# Mutating an antibody Fv against a DUF2007 protein

The target was a DUF2007 domain-containing protein from Bacteroidota.

Target sequence: MEKEWKRIYISNKIHLVEIVRAVLADNDIPSVVVDKRDSSYISIGDIEVYVSEENAILAQVLIEQNSL

Starting Fv, numbered sequentially along each chain: VH: QVQLQESGPGLVKPSETLSLTCTVSGGSISSSMYNWGWIRQPPGKGLEWIGSIYYSGSAAYNPSLKSRVTISVDTSKNQFSLKMNSMTAADTAVYYCAREDHIILNPYEGTFAIYFDYWGQGTLVTVSS VL: QSALTQPPSVSGAPGQRVAISCTGSSANIGGGQPVHWYQQLPRTAPKLLIYGVDKRPSGVPDRFSGSQSGTSASLVITGLQPEDEADYFCQSVDTSLNAFVFGTGTKVTVL

Computed backbone of the complex, before any changes:
Amino acid sequence: MEKEWKRIYISNKIHLVEIVRAVLADNDIPSVVVDKRDSSYISIGDIEVYVSEENAILAQVLIEQNSL
Amino acid sequence: QVQLQESGPGLVKPSETLSLTCTVSGGSISSSMYNWGWIRQPPGKGLEWIGSIYYSGSAAYNPSLKSRVTISVDTSKNQFSLKMNSMTAADTAVYYCAREDHIILNPYEGTFAIYFDYWGQGTLVTVSS
Amino acid sequence: QSALTQPPSVSGAPGQRVAISCTGSSANIGGGQPVHWYQQLPRTAPKLLIYGVDKRPSGVPDRFSGSQSGTSASLVITGLQPEDEADYFCQSVDTSLNAFVFGTGTKVTVL
């Protein structure tokens, strides 16, 4: 599996992340959330949203259009 | 190009506290993209991760050292720091600061590559009794 | 103590191929944690050489390659050159130690 996943959104506010996920889902874009604030190992950081590389540009456009 | 530079005393007496600072230039420590780490290397030996910090102040530590280590960040100075209590001869090492980067390889399986892409030149700290 | 074991040294003549192993356990490499490699030239800081198993940062020649399978990873240097004489360290995550762990280190000697 060589396809890359791109981080298209990062926030420390879970409600904004949930809005981003909903916008992406409405446009049939699968997304995955990585919450680095709450980790069972040495991960530290914020909440990150990833999409496949083929969807990255569209996802970014949707986020901008929704003022996110 | 980001650059990291360690500073602090080269000699520490046994039982005292080591205090080191890493100054970041050519980039901002306030980046959500990176964490900032401390790694040490005893002379002629391998590398040991001490801990890492995110610019918010959230930190992770090597559990073997956690009881005596504090890492902090000062975003106004673009610096992060290491304090290590109760130094002994075994703590004699070159201390490096480094930028911690990551990529996600497979989000469904939780596979992350977490590595240190830029390193300071290192500073030798000798604990002499 | 060392979660990742490397041979202490390997050697080769200029132009030859050398391989450096990094052997772990189910708590790290065997659990799917990717391996990264660092080159440490004499009296210098480590430099990232390979990340995410097989990816090269900009500026690292394609004669350096990495792979990972089972509980082990490998760094291969083809077309060995005198400037490759250095110490090489692997690194991964160990979920039982809850720490980044580095390999024991391998000195590459160019004959």
């Amino acid at each position: 599996m060589e396809k890359e996943w791109k981080r298209i959104y990062i926030s420390n506010k879970i409600h904004l992340v949930e809005i981003v996920r909903a916008v992406l889902a409405d446009n049939d874009i699968p997304s995955v959330v990585v919450d680095k604030r709450d980790s069972s190992y040495i991960s530290i950081g914020d909440i990150e949203v990833y999409v496949s590389e083929e969807n990255a540009i569209l996802a970014q456009v949707l986020i901008e259009q929704n003022s996110l | 190009q980001v650059q990291l530079q360690e500073s602090g005393p080269g000699l520490v007496k046994p039982s005292e506290t080591l205090s080191l600072t890493c100054t970041v230039s050519g980039g901002s420590i306030s980046s959500s993209m990176y964490n900032w780490g401390w790694i040490r290397q005893p002379p002629g030996k391998g590398l040991e991760w001490i801990g890492s910090i995110y610019y918010s102040g959230s930190a992770a530590y090597n559990p073997s050292l956690k009881s005596r280590v504090t890492i902090s960040v000062d975003t106004s100075k673009n610096q992060f720091s290491l304090k290590m209590n109760s130094m002994t001869a075994a703590d004699t090492a070159v201390y490096y600061c480094a930028r911690e980067d990551h990529i996600i390889l497979n989000p469904y399986e939780g596979t992350f590559a977490i590595y240190f892409d830029y390193w300071g030149q290192g500073t030798l700290v000798t604990v002499s009794s | 103590q060392s979660a990742l074991t490397q041979p202490p040294s390997v050697s080769g003549a200029p132009g030859q191929r050398v391989a450096i192993s990094c052997t772990g356990s189910s708590a790290n490499i065997g659990g799917g944690q990717p391996v990264h490699w660092y080159q440490q030239l004499p009296r210098t800081a480590p430099k990232l050489l390979i990340y995410g198993v097989d990816k090269r940062p900009s500026g690292v020649p394609d004669r350096f390659s990495g792979s990972q399978s089972g509980t082990s990873a490998s760094l291969v240097i083809t077309g060995l050159q005198p400037e490759d004489e250095a110490d090489y360290f692997c690194q991964s995550v160990d979920t039982s130690l809850n720490a980044f762990v580095f390999g024991t280190g391998t000195k590459v000697t160019v004959l």

All structures and effects on binding described here came from computational prediction, not from measurement.

## Light-chain F100Y

The light-chain mutation F100Y was predicted to improve binding greatly, and this variant became the baseline. Both rings packed against target Ile42 from CDR-L3, so the local contacts did not explain the gain. Elsewhere, heavy-chain Ser32 moved from target Ile10 to Ile8, and heavy-chain Asn35 switched its hydrogen bond from the backbone of target Ile44 to Arg7.

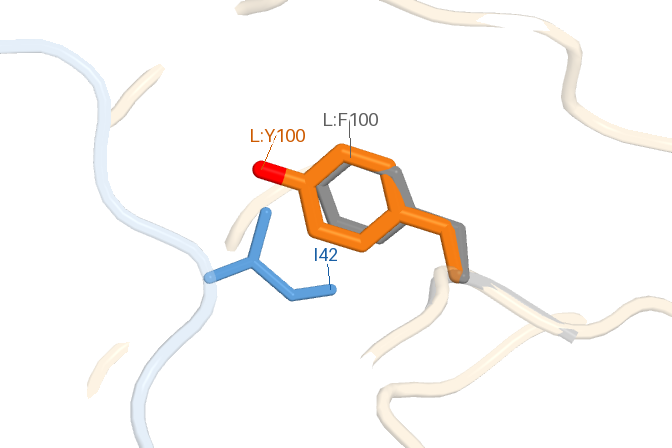
Light-chain F100Y beside target Ile42, with the old side chain gray, the new one orange and the target blue. Each close-up shows one of several predicted models, with close polar atoms joined by dashes; some don't hold up in repeat predictions, and the text doesn't count them.

## Heavy-chain S32G

Heavy-chain S32G was predicted to be severely damaging. In CDR-H1, serine had packed against target Ile8 and hydrogen-bonded to Arg7 and the Ile8 backbone, whereas glycine only grazed target Ile10. In this background, the serine apparently helped to position the loop.

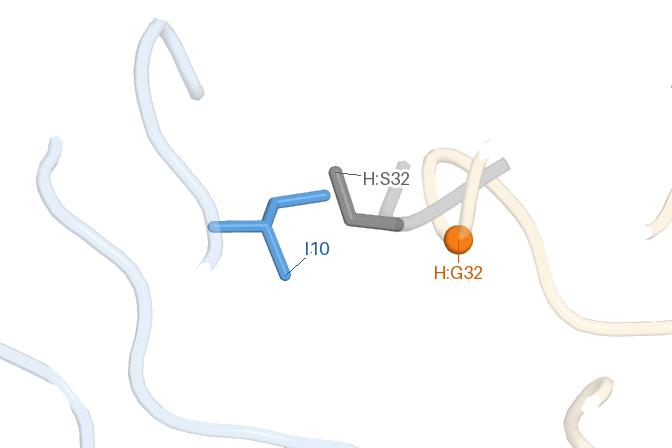
Heavy-chain S32G beside target Ile10.

## Heavy-chain M33L, A60N and D101Q

Together, heavy-chain M33L, A60N and D101Q were predicted to impair binding. Leu33 remained peripheral and Asn60 gained packing against target Ile44, but neutral Gln101 lost the aspartate's salt bridge to target Lys6. Heavy-chain Ile103 also left that lysine. No single mutation could be blamed.

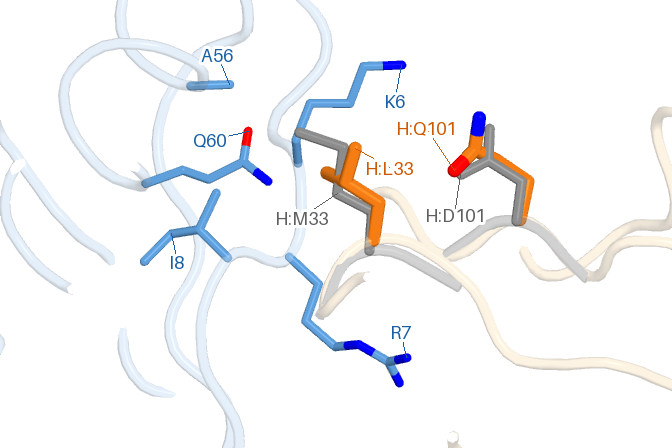
Heavy-chain M33L and D101Q with target Lys6, Arg7, Ile8, Ala56 and Gln60.

## Heavy-chain S58T

The heavy-chain S58T variant was predicted to be damaging. Either residue packed against target Ile44 from CDR-H2, but heavy-chain Ser32 lost its hydrogen bond to the target Ile8 backbone. Threonine's extra methyl group may have altered how the loops sat.

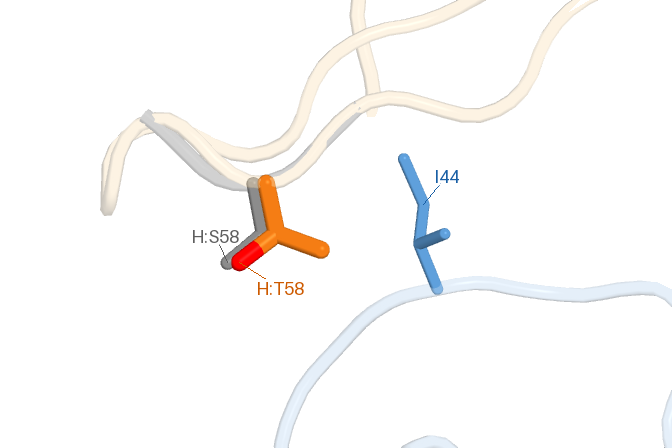
Heavy-chain S58T beside target Ile44.

## Heavy-chain N35D

Heavy-chain N35D was predicted to be tolerated, with no clear gain, and was not kept. The hydrogen bond from this CDR-H1 position to target Arg7 became a salt bridge. Meanwhile, light-chain Lys55 lost its salt bridge to target Glu2, possibly offsetting any benefit.

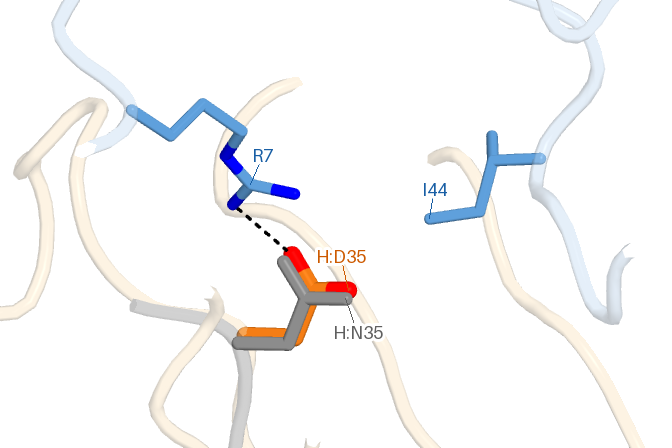
Heavy-chain N35D with target Arg7 and Ile44.

## Heavy-chain S52Q and S58D, light-chain A99G

Combining heavy-chain S52Q and S58D with light-chain A99G was predicted to impair binding. Asp58 still lay against target Ile44, while Gln52 and Gly99, like their predecessors, made only glancing contacts. Heavy-chain Tyr54 lost its packing with target Ile44, perhaps because its CDR-H2 neighbors had grown.

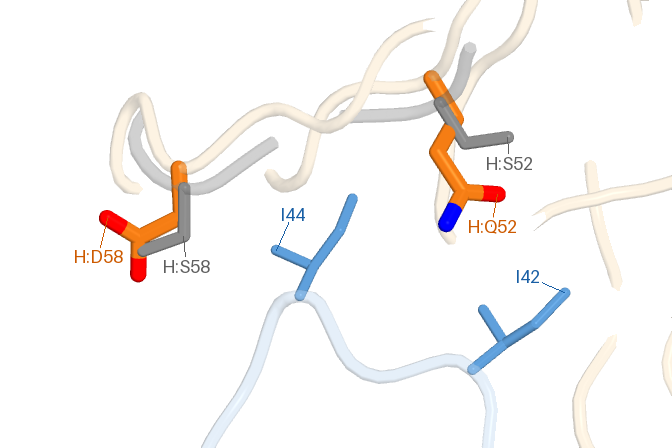
Heavy-chain S58D and S52Q with target Ile42 and Ile44.

## Heavy-chain S58N, light-chain A99Q and Y100F

A variant carrying heavy-chain S58N with light-chain A99Q and Y100F was predicted to be damaging. Asn58 drew back from target Ile44, while the two light-chain positions kept their contacts with target Ile42. The Fv shifted, separating heavy-chain Ser32 from target Ile8. That contact had arrived with light-chain Tyr100, making the reversion a plausible cause.

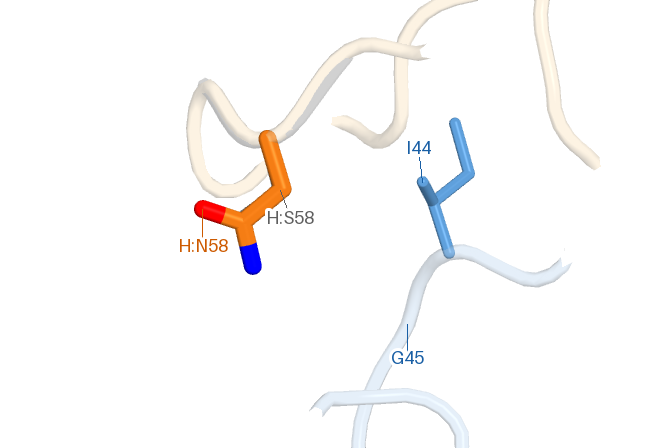
Heavy-chain S58N with target Ile44 and Gly45.

## Heavy-chain A60W, H102D and I104V

Heavy-chain A60W, H102D and I104V were predicted to impair binding severely. Trp60 covered target Ile42, Ser43 and Ile44, and Val104 preserved the backbone hydrogen bond to target Trp5. Asp102 formed salt bridges with target Arg7 and Lys36 but also approached target Glu48. Repulsion between the carboxylates, or the bulk of the tryptophan, may have outweighed the added contacts.

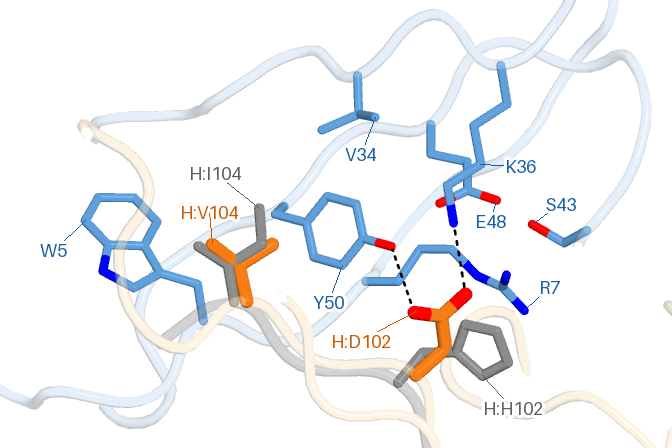
Heavy-chain I104V and H102D among target residues including Trp5, Arg7, Lys36, Glu48 and Tyr50.

## Light-chain Y51K and V93F

The light-chain pair Y51K and V93F was predicted to be highly damaging. Framework Tyr51 had both packed against and hydrogen-bonded to target Glu4, which lysine scarcely reached despite its complementary charge. Phe93 made fuller contact with target Ile42, but the Fv moved and heavy-chain Ser32 lost its hold on target Arg7 and Ile8.

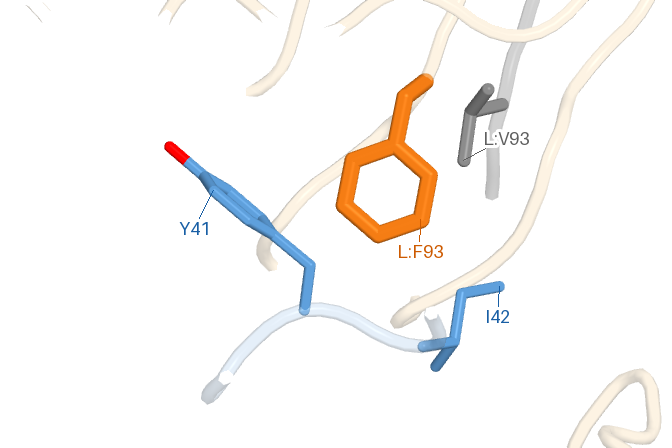
Light-chain V93F with target Tyr41 and Ile42.

## Heavy-chain N35K, S52T and I103F

Introducing heavy-chain N35K, S52T and I103F was predicted to impair binding greatly. The Fv could not be placed reliably, so its new contacts were unknown. Previously, Asn35 had hydrogen-bonded to target Arg7, Ser52 had brushed target Ile44, and Ile103 had rested against target Glu4 and Lys6. A lysine facing the arginine might have been repelled, although this was not tested alone.

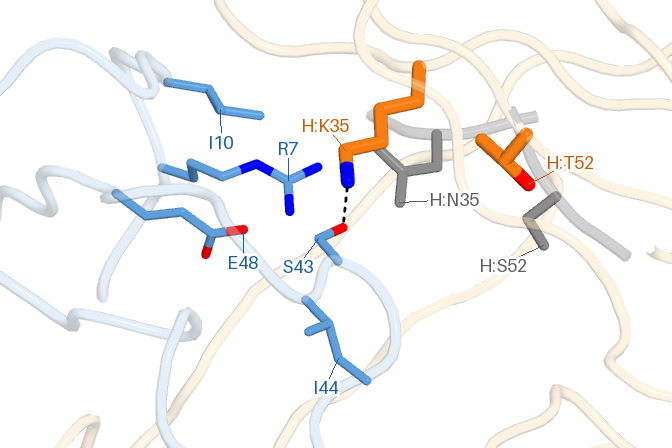
Heavy-chain N35K and S52T with target Arg7, Ile10, Ser43, Ile44 and Glu48.

## Heavy-chain S58D

On its own, heavy-chain S58D was predicted to leave binding about the same, and the baseline stood. Aspartate kept the packing with target Ile44 despite lying near the like charge of target Asp46. The earlier variant containing S58D had therefore probably suffered from its other mutations or from the combination.

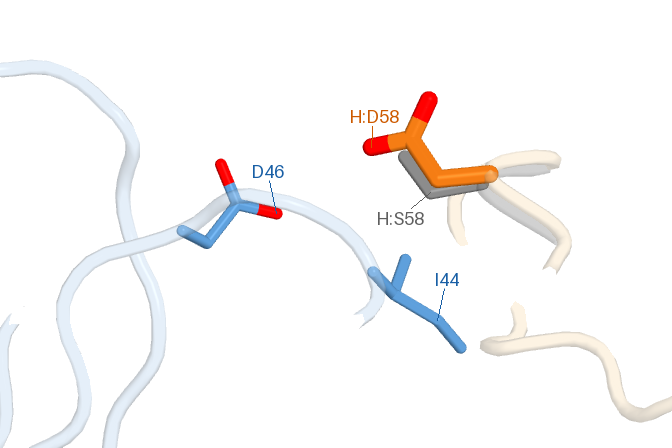
Heavy-chain S58D with target Ile44 and Asp46.

## Heavy-chain Y54R and F112W, light-chain Y51Q

Heavy-chain Y54R and F112W, joined by light-chain Y51Q, were predicted to be strongly damaging. Arg54 gained a salt bridge to target Asp46 but lacked tyrosine's packing against target Ile10. Trp112 spread onto target Lys36 and Ser43, and Gln51 lost target Glu4. The Fv settled differently, detaching heavy-chain Ser32 from target Arg7 and Ile8, and the new contacts apparently did not compensate.

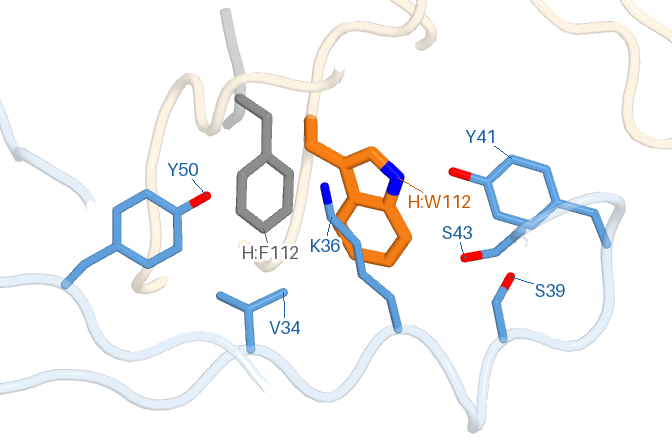
Heavy-chain F112W among target residues including Val34, Lys36, Tyr41 and Ser43.

## Heavy-chain S32P and P107I

The heavy-chain pair S32P and P107I was predicted to be advantageous and entered the baseline. Proline lacked serine's hydroxyl but retained the packing against target Ile8 and the backbone hydrogen bond to target Arg7. In CDR-H3, Ile107 reached target Val32 as well as Trp5. Either a stiffer CDR-H1 or wider hydrophobic contact could have contributed.

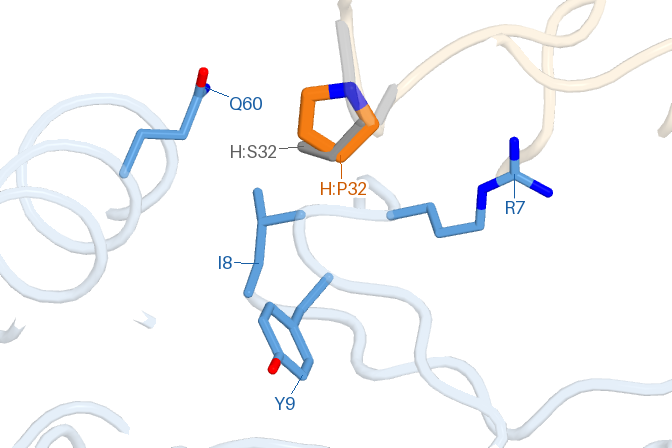
Heavy-chain S32P with target Arg7, Ile8, Tyr9 and Gln60.

## Heavy-chain D101Q and F112W

Adding heavy-chain D101Q and F112W was predicted to impair binding sharply. Gln101 gave up only a marginal contact with target Lys6, and Trp112 added target Lys36 to Val34 and Tyr50. However, the Fv shifted, and heavy-chain Pro32 and Asn35 lost their hydrogen bonds to target Arg7. Both Trp112 variants had moved, suggesting that the larger ring fitted poorly.

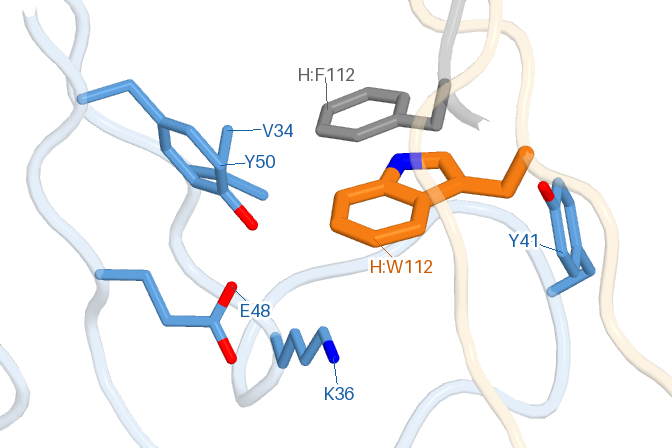
Heavy-chain F112W with target Val34, Lys36, Tyr41, Glu48 and Tyr50.

## Heavy-chain P32G and D101Q, light-chain A99T

Heavy-chain P32G and D101Q with light-chain A99T were predicted to improve binding, and all three were kept. Gln101 and Thr99 only skimmed target Lys6 and Ile42, respectively. Gly32 retained the backbone hydrogen bond to target Arg7, while heavy-chain Met33 took over packing against target Ile8 and also met Gln60. The heavy-chain Tyr34 backbone added a bond to target Arg7. These contacts may explain why glycine was accommodated here, unlike in the S32G variant, although no mutation was isolated.

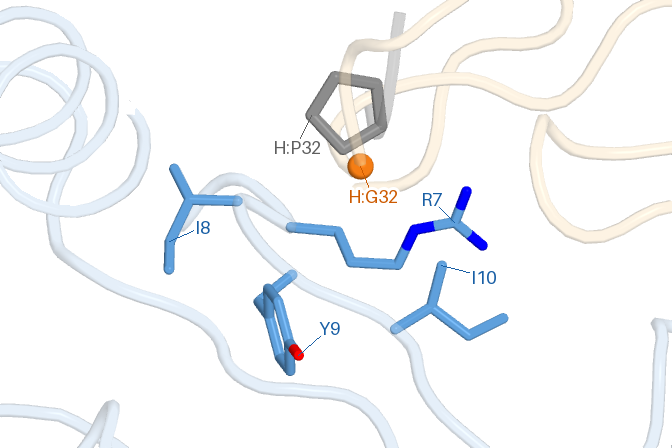
Heavy-chain P32G with target Arg7, Ile8, Tyr9 and Ile10.

## The combined mutations

This last variant was the best overall and was predicted to improve binding greatly over the starting Fv, with a confidently modelled interface. Its net mutations were heavy-chain S32G, D101Q and P107I and light-chain A99T and F100Y.

Final sequence: VH: QVQLQESGPGLVKPSETLSLTCTVSGGSISSGMYNWGWIRQPPGKGLEWIGSIYYSGSAAYNPSLKSRVTISVDTSKNQFSLKMNSMTAADTAVYYCAREQHIILNIYEGTFAIYFDYWGQGTLVTVSS VL: QSALTQPPSVSGAPGQRVAISCTGSSANIGGGQPVHWYQQLPRTAPKLLIYGVDKRPSGVPDRFSGSQSGTSASLVITGLQPEDEADYFCQSVDTSLNTYVFGTGTKVTVL

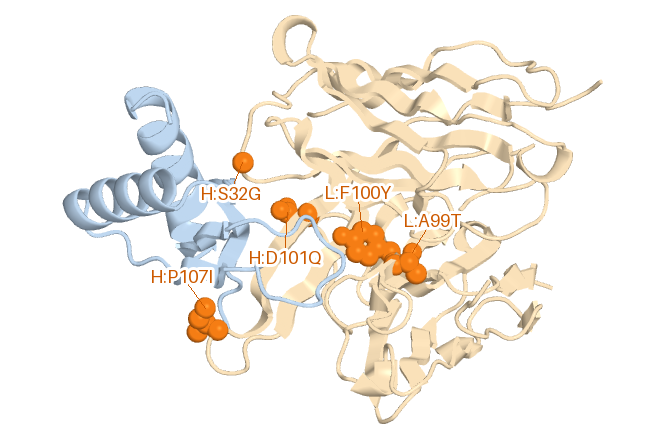
The final complex, with the target pale blue, the Fv pale orange and side chains that differ from the start as orange spheres.

## What the target wants from a binder

The predictions favored a binder that hydrogen-bonded along the target strand from Trp5 to Ile10. Target Arg7 was central, engaging heavy-chain Asn35, where aspartate also served, and the backbone at heavy-chain positions 32, 34 and 102. Heavy-chain Ile104 paired with the backbone of target Trp5. The preferred residue at heavy-chain position 32 depended on context, but every improved variant packed either it or Met33 against target Ile8.

Around this strand, the models favored hydrophobic and aromatic side chains. Heavy-chain Ile107 covered target Trp5 and Val32, heavy-chain Phe112 covered target Val34, Lys36 and Tyr50, and heavy-chain Tyr54 spanned target Ile10 and Ile44. On the light chain, tyrosine was preferred to phenylalanine at position 100, beside target Ile42, and Tyr51 held target Glu4.

The predictions argued against threonine at heavy-chain position 58. With less certainty, because these mutations came in combinations, they also disfavored replacing light-chain Tyr51 or introducing heavy-chain Lys35, Asp102 or Trp112. Larger rings and extra salt bridges brought no predicted advantage in the variants that carried them, and CDR-H1 slipping away from target Ile8 consistently accompanied weaker predicted binding.